# Antibody edits against an HTH cro/C1-type domain-containing protein

Target, an HTH cro/C1-type domain-containing protein from Pseudomonadota: MDAGLAFGKILRERRKLAGLTQEKLALEADVQRNYVSLIERGVHQPTINVIFKLAAALKCQPSALIADVEAIANEAVET

Starting antibody Fv, numbered sequentially along each chain: VH: QVQLVQSGAEVKKPGASVKVSCKAFGYTFHSYYMHWVRQAPGQGLEWVGYIFLLNGNTNYAQKFQGRVTMTRDTSISTAYMELSRLRSDDTAVYYCARWYMRIDALNIWGQGTMVTVSS VL: DIQMTQSPSSVSASVGDRVTIACRASESENSVFNWYQQRPGKAPQLLIYATSNLHSGVPSRFSGSGSGTDFTLTINSLQPEDFATYYCQQYRDNIITFGGGTKLEIK

All structures and outcomes here are computed predictions, untested by experiment.

## Trial 1

Which binds more strongly, the starting design or a variant with heavy-chain Y32H and Y50W?

Result: The starting design, by a wide predicted margin, so it remains the working design.

Heavy-chain Y32 rests against target E75 and hydrogen-bonds to E78, while heavy-chain Y50 hydrogen-bonds to target E13. Losing either hydroxyl could matter, but the variant cannot be placed reliably, so its contacts are unknown.

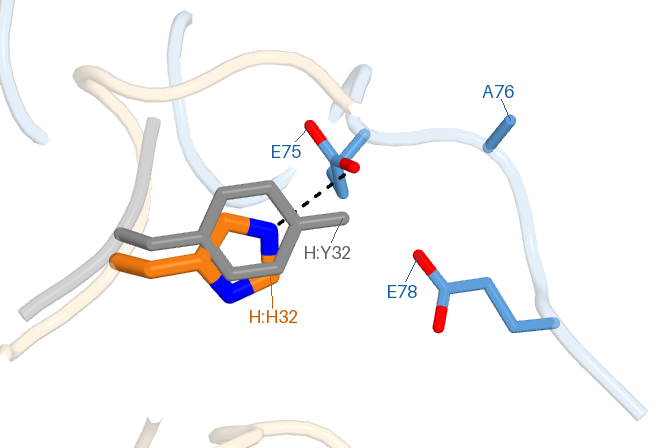
Heavy-chain Y32H, with the old side chain gray, the new one orange, and target E75, A76 and E78 blue. In every panel, a dashed line is a polar contact in that particular model; some don't hold up in repeat predictions, and the text doesn't count them.

## Trial 2

Do heavy-chain N55H and T58V make a tighter or looser binder than the working design?

Result: Much looser, as modelled.

Heavy-chain N55 hydrogen-bonds to target D68, whereas heavy-chain T58 only grazes target L17. The variant has no dependable binding geometry. Histidine may fit poorly beside the aspartate, though either edit could be responsible.

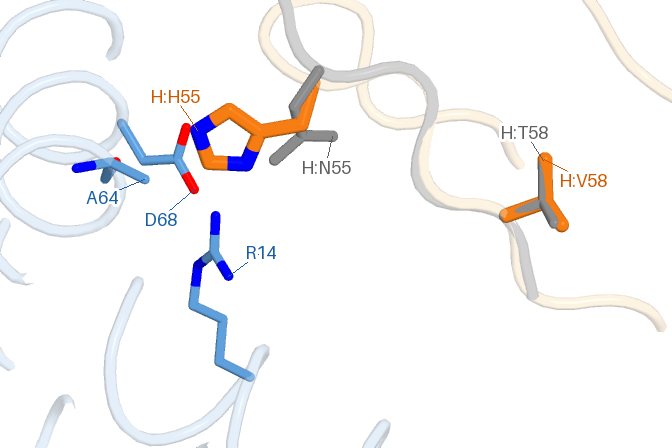
Heavy-chain N55H and T58V laid onto the earlier pose, with target R14, A64 and D68.

## Trial 3

Do heavy-chain Y33H and N59W strengthen or weaken the complex?

Result: Neither; predicted binding is about the same, and the edits are not kept.

Heavy-chain H33 hydrogen-bonds to target E13, where tyrosine packed. Heavy-chain W59 leans on target K16, whereas asparagine met L17. These exchanges may be individually neutral or may cancel.

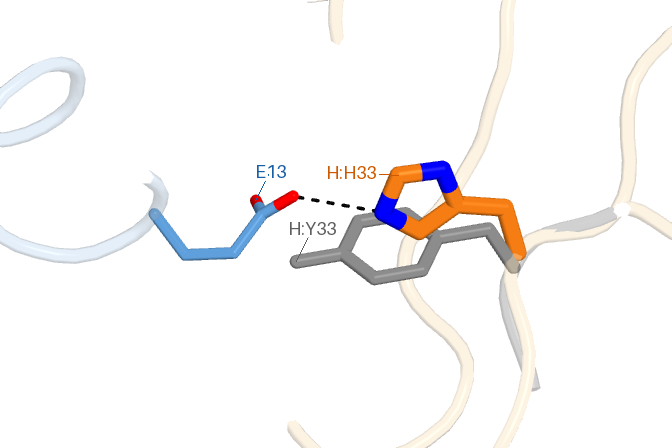
Heavy-chain Y33H beside target E13, with the old binder laid onto the new pose.

## Trial 4

Does heavy-chain R102P hold the target more firmly than the working design does?

Result: No, far less firmly in the prediction.

Heavy-chain R102 lies against target M1, E75 and V77 and hydrogen-bonds to the backbone of A73 and E75. Its own backbone also bonds to target E75. Proline lacks both the long side chain and a backbone NH, which may explain why no convincing complex emerges.

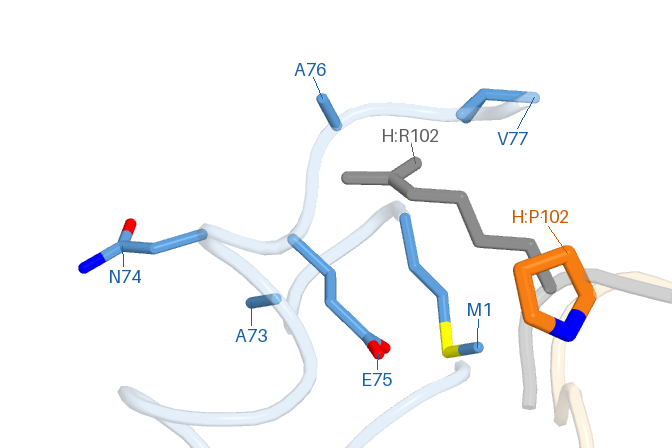
Heavy-chain R102P with target M1, A73, E75 and V77.

## Trial 5

What is the binding outcome of heavy-chain Y32R with R102K?

Result: A large predicted reduction.

The variant's placement is uncertain. Lysine keeps the charge of heavy-chain R102 but lacks its branched hydrogen-bonding tip, and heavy-chain Y32R removes the ring lying on target E75. Positive charge alone seems insufficient for this acidic stretch.

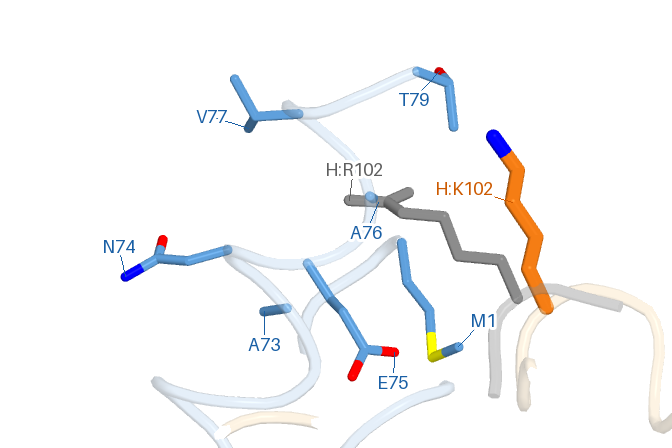
Heavy-chain R102K with target M1, A73, E75 and V77.

## Trial 6

Which binds more strongly, the heavy-chain N57R variant or the working design?

Result: The variant is predicted to be far stronger and becomes the working design.

Heavy-chain N57 hardly reaches target R14 and L17. Arginine packs against both and forms salt bridges with target E13 and D68, which lie on separate helices. Linking these carboxylates apparently outweighs the nearby positive charge of target R14.

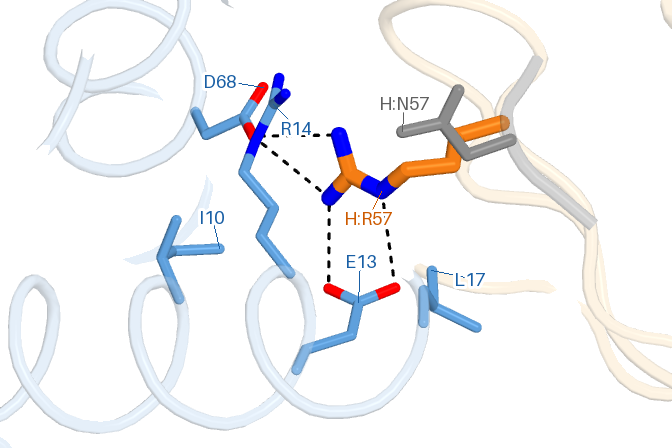
Heavy-chain N57R with target E13, R14, L17 and D68.

## Trial 7

Do heavy-chain H30T and W99M make a tighter or looser binder than the working design?

Result: Tighter, as computed, and both edits are carried forward.

Before and after, heavy-chain position 30 only brushes target A71, and heavy-chain position 99 only brushes target E75. Elsewhere, heavy-chain M101 leaves target M1, and light-chain N94 loses its hydrogen bond to the target E13 backbone. The contacts do not explain the gain.

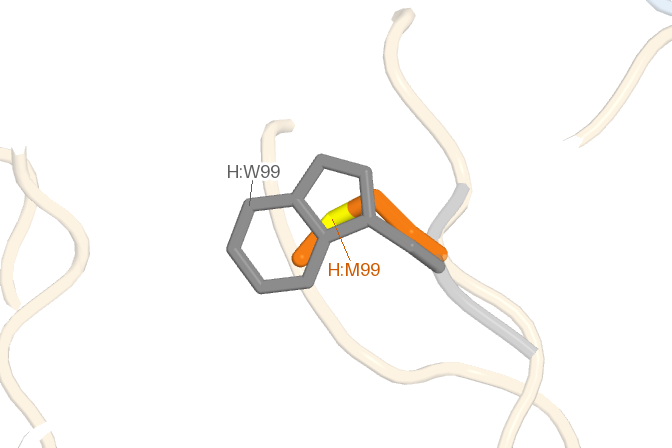
Heavy-chain W99M, with no target residue near enough to draw.

## Trial 8

Do heavy-chain S31Q and light-chain S56Y strengthen or weaken the complex?

Result: They strengthen the modelled complex and join the working design.

Heavy-chain Q31 trades serine's hydrogen bond to the target A71 backbone for packing against A71 and N74. Light-chain Y56 settles against target T79, which serine scarcely met. The larger side chains may cover enough surface to offset hydrogen bonds lost here and elsewhere, but neither edit is tested alone.

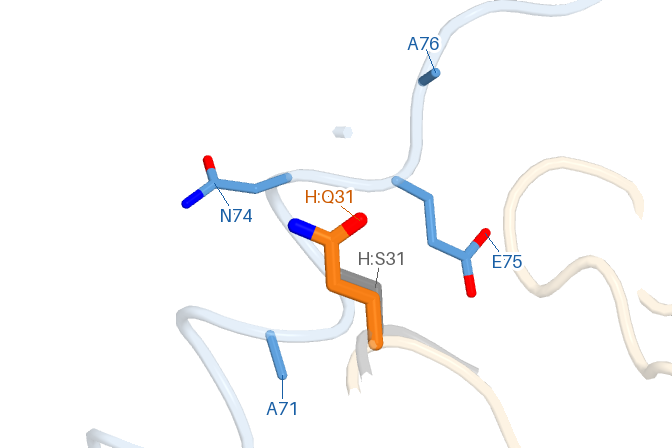
Heavy-chain S31Q with target A71, N74, E75 and A76.

## Trial 9

Does heavy-chain R57Y hold the target more firmly than the working design does?

Result: No, the predicted hold is much weaker.

Tyrosine preserves the packing against target R14 and L17 but loses the salt bridges to E13 and D68. This single edit suggests that arginine's charged tip matters more than its bulk.

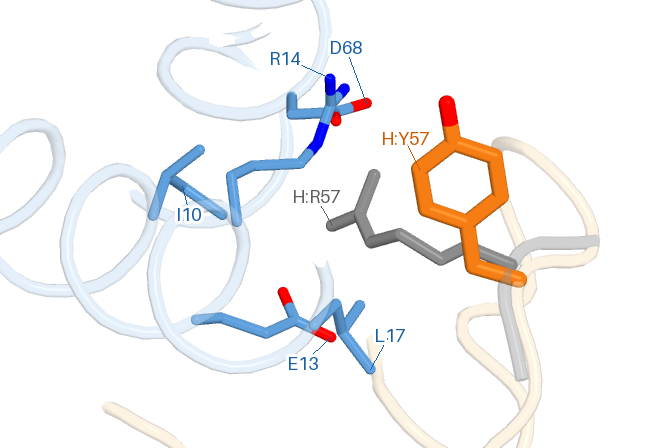
Heavy-chain R57Y with target E13, R14, L17 and D68.

## Trial 10

What is the binding outcome of heavy-chain Y50F with R57Y?

Result: A steep drop in computed binding.

Heavy-chain Y50 packs against and hydrogen-bonds to target E13, while phenylalanine, lacking the hydroxyl, makes no consistent contact. Heavy-chain Y57 touches target E13, R14 and L17 and hydrogen-bonds to R14, but the salt bridges are gone. Since R57Y alone is already costly, the share due to Y50F is unclear.

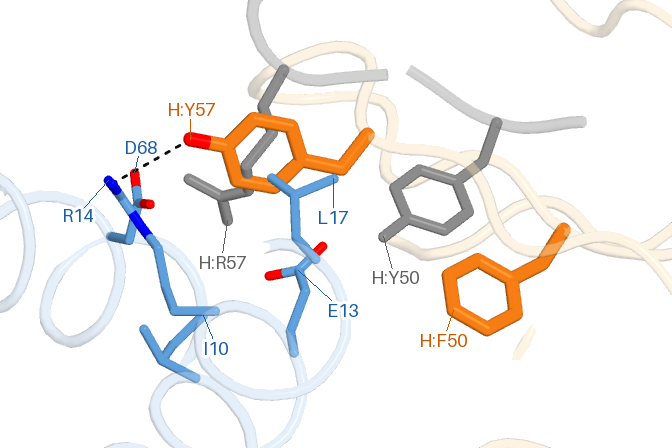
Heavy-chain R57Y and Y50F with target E13, R14, L17 and D68.

## Trial 11

Which binds more strongly, the working design or a variant with heavy-chain R98D and light-chain N94H?

Result: The working design is expected to bind far more strongly.

Heavy-chain R98 forms a salt bridge with target E78, and light-chain N94 sits against target E13. Aspartate would plausibly repel target E78, but the paired edits and the lack of a trustworthy pose leave the cause open.

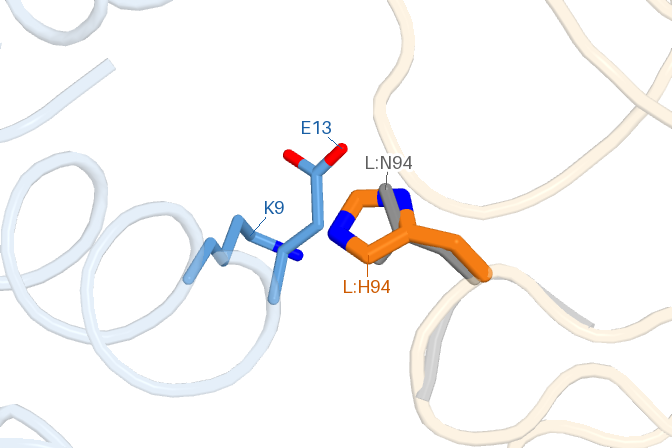
Light-chain N94H laid onto the earlier pose, with target K9 and E13.

## Trial 12

Do heavy-chain R57S and N59L make a tighter or looser binder than the working design?

Result: Far looser, by prediction.

Heavy-chain S57 hydrogen-bonds to the side chain and backbone of target E13, and heavy-chain position 59 shifts its packing from target L17 to K16. A short, neutral serine probably cannot replace arginine's charged link between target E13 and D68.

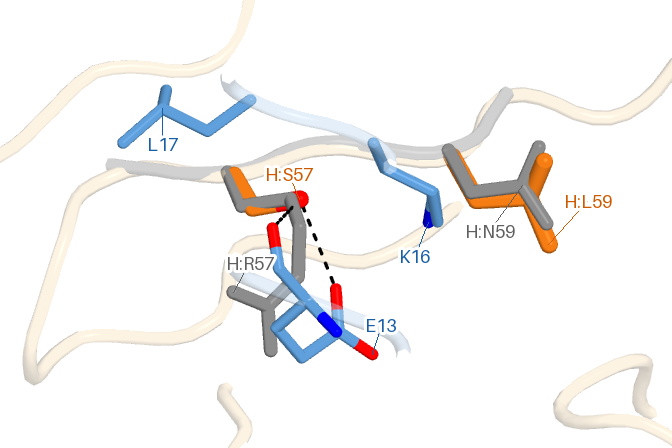
Heavy-chain R57S and N59L with target E13, K16 and L17, the old binder laid onto the new pose.

## Trial 13

Do heavy-chain Y50F and R57N strengthen or weaken the complex?

Result: They greatly weaken the predicted complex.

Back at heavy-chain position 57, asparagine hydrogen-bonds to target E13 and touches L17 but cannot form salt bridges. Heavy-chain F50 only skims target E13, and heavy-chain Y33 loses its hydrogen bond there. A thinner polar network around this glutamate is a likely cause.

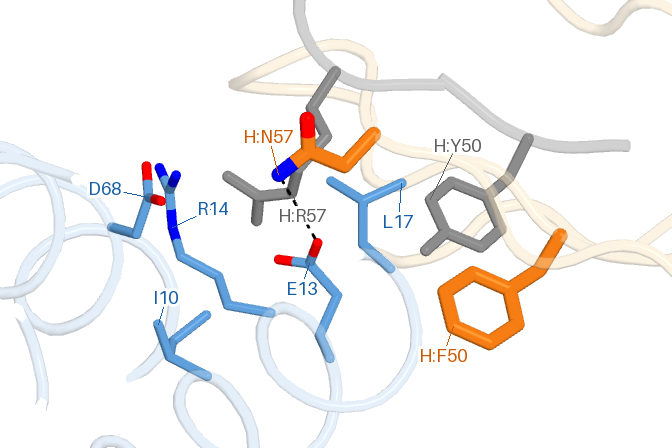
Heavy-chain R57N and Y50F with target E13, R14, L17 and D68.

## Trial 14

Do heavy-chain R57M and light-chain N30D hold the target more firmly than the working design does?

Result: No, less firmly, as modelled.

Methionine retains only arginine's packing against target R14. Light-chain D30 keeps asparagine's contact with target R12 and adds a salt bridge to it. The drop is smaller than with other replacements of heavy-chain R57, perhaps because that bridge compensates or because methionine fits better.

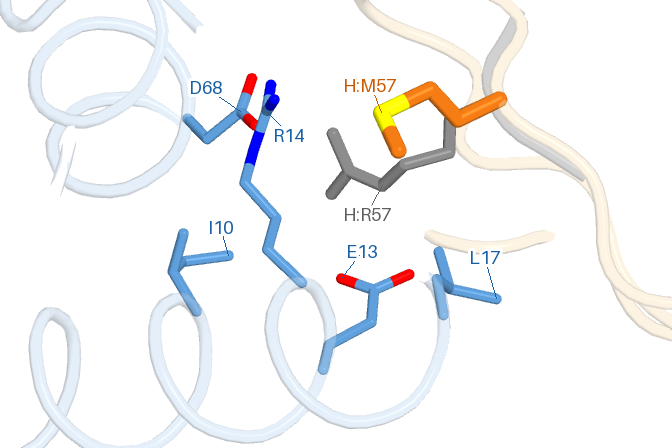
Heavy-chain R57M with target E13, R14, L17 and D68.

## Trial 15

What is the binding outcome of heavy-chain F52I with light-chain N94D?

Result: A large reduction in predicted binding.

Heavy-chain F52 lies against target D68 and I72, and light-chain N94 against target E13. Isoleucine may cover the ring's patch poorly, and aspartate may repel the glutamate. The variant's pose is too uncertain to check either idea.

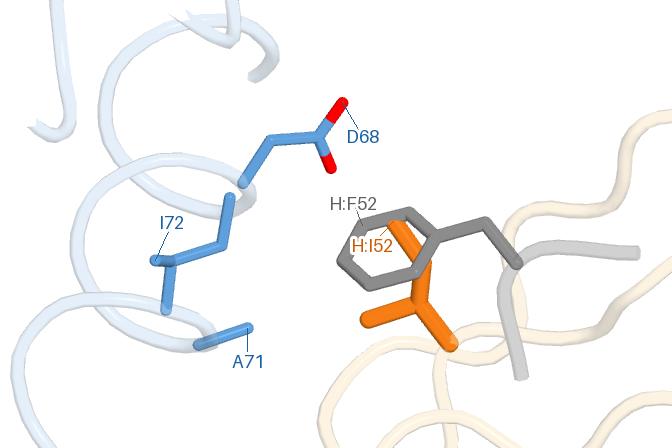
Heavy-chain F52I with target D68, A71 and I72.

## The final design and what the target wants

The best design carries heavy-chain H30T, S31Q, N57R and W99M with light-chain S56Y. It has a confidently modelled interface and is predicted to bind far better than the start.

Final sequence: VH: QVQLVQSGAEVKKPGASVKVSCKAFGYTFTQYYMHWVRQAPGQGLEWVGYIFLLNGRTNYAQKFQGRVTMTRDTSISTAYMELSRLRSDDTAVYYCARMYMRIDALNIWGQGTMVTVSS VL: DIQMTQSPSSVSASVGDRVTIACRASESENSVFNWYQQRPGKAPQLLIYATSNLHYGVPSRFSGSGSGTDFTLTINSLQPEDFATYYCQQYRDNIITFGGGTKLEIK

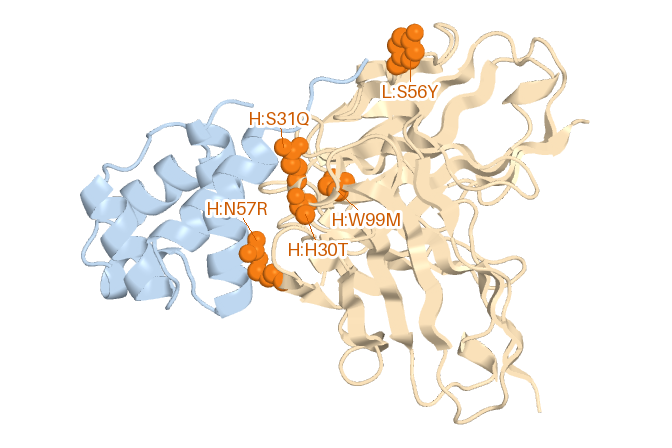
The final complex, with the target pale blue, the binder pale orange and the side chains that differ from the start as orange spheres.

The predictions most clearly favor arginine at heavy-chain position 57, bridging target E13 and D68. They also favor heavy-chain R102 over proline for hydrogen bonding around target A73 and E75.

Paired edits give less direct support to heavy-chain R98 opposite target E78, aromatic heavy-chain Y32 and F52 against target E75 and I72, and hydrogen-bond donors at heavy-chain Y50 and N55 for target E13 and D68. Heavy-chain Q31 with light-chain Y56 is favored as a pair, as is heavy-chain T30 with M99. Heavy-chain positions 33 and 59 tolerate the joint change tried.

The predictions argue against neutral residues at heavy-chain position 57 and proline at 102 and, more tentatively, against acidic side chains facing target E13 or E78.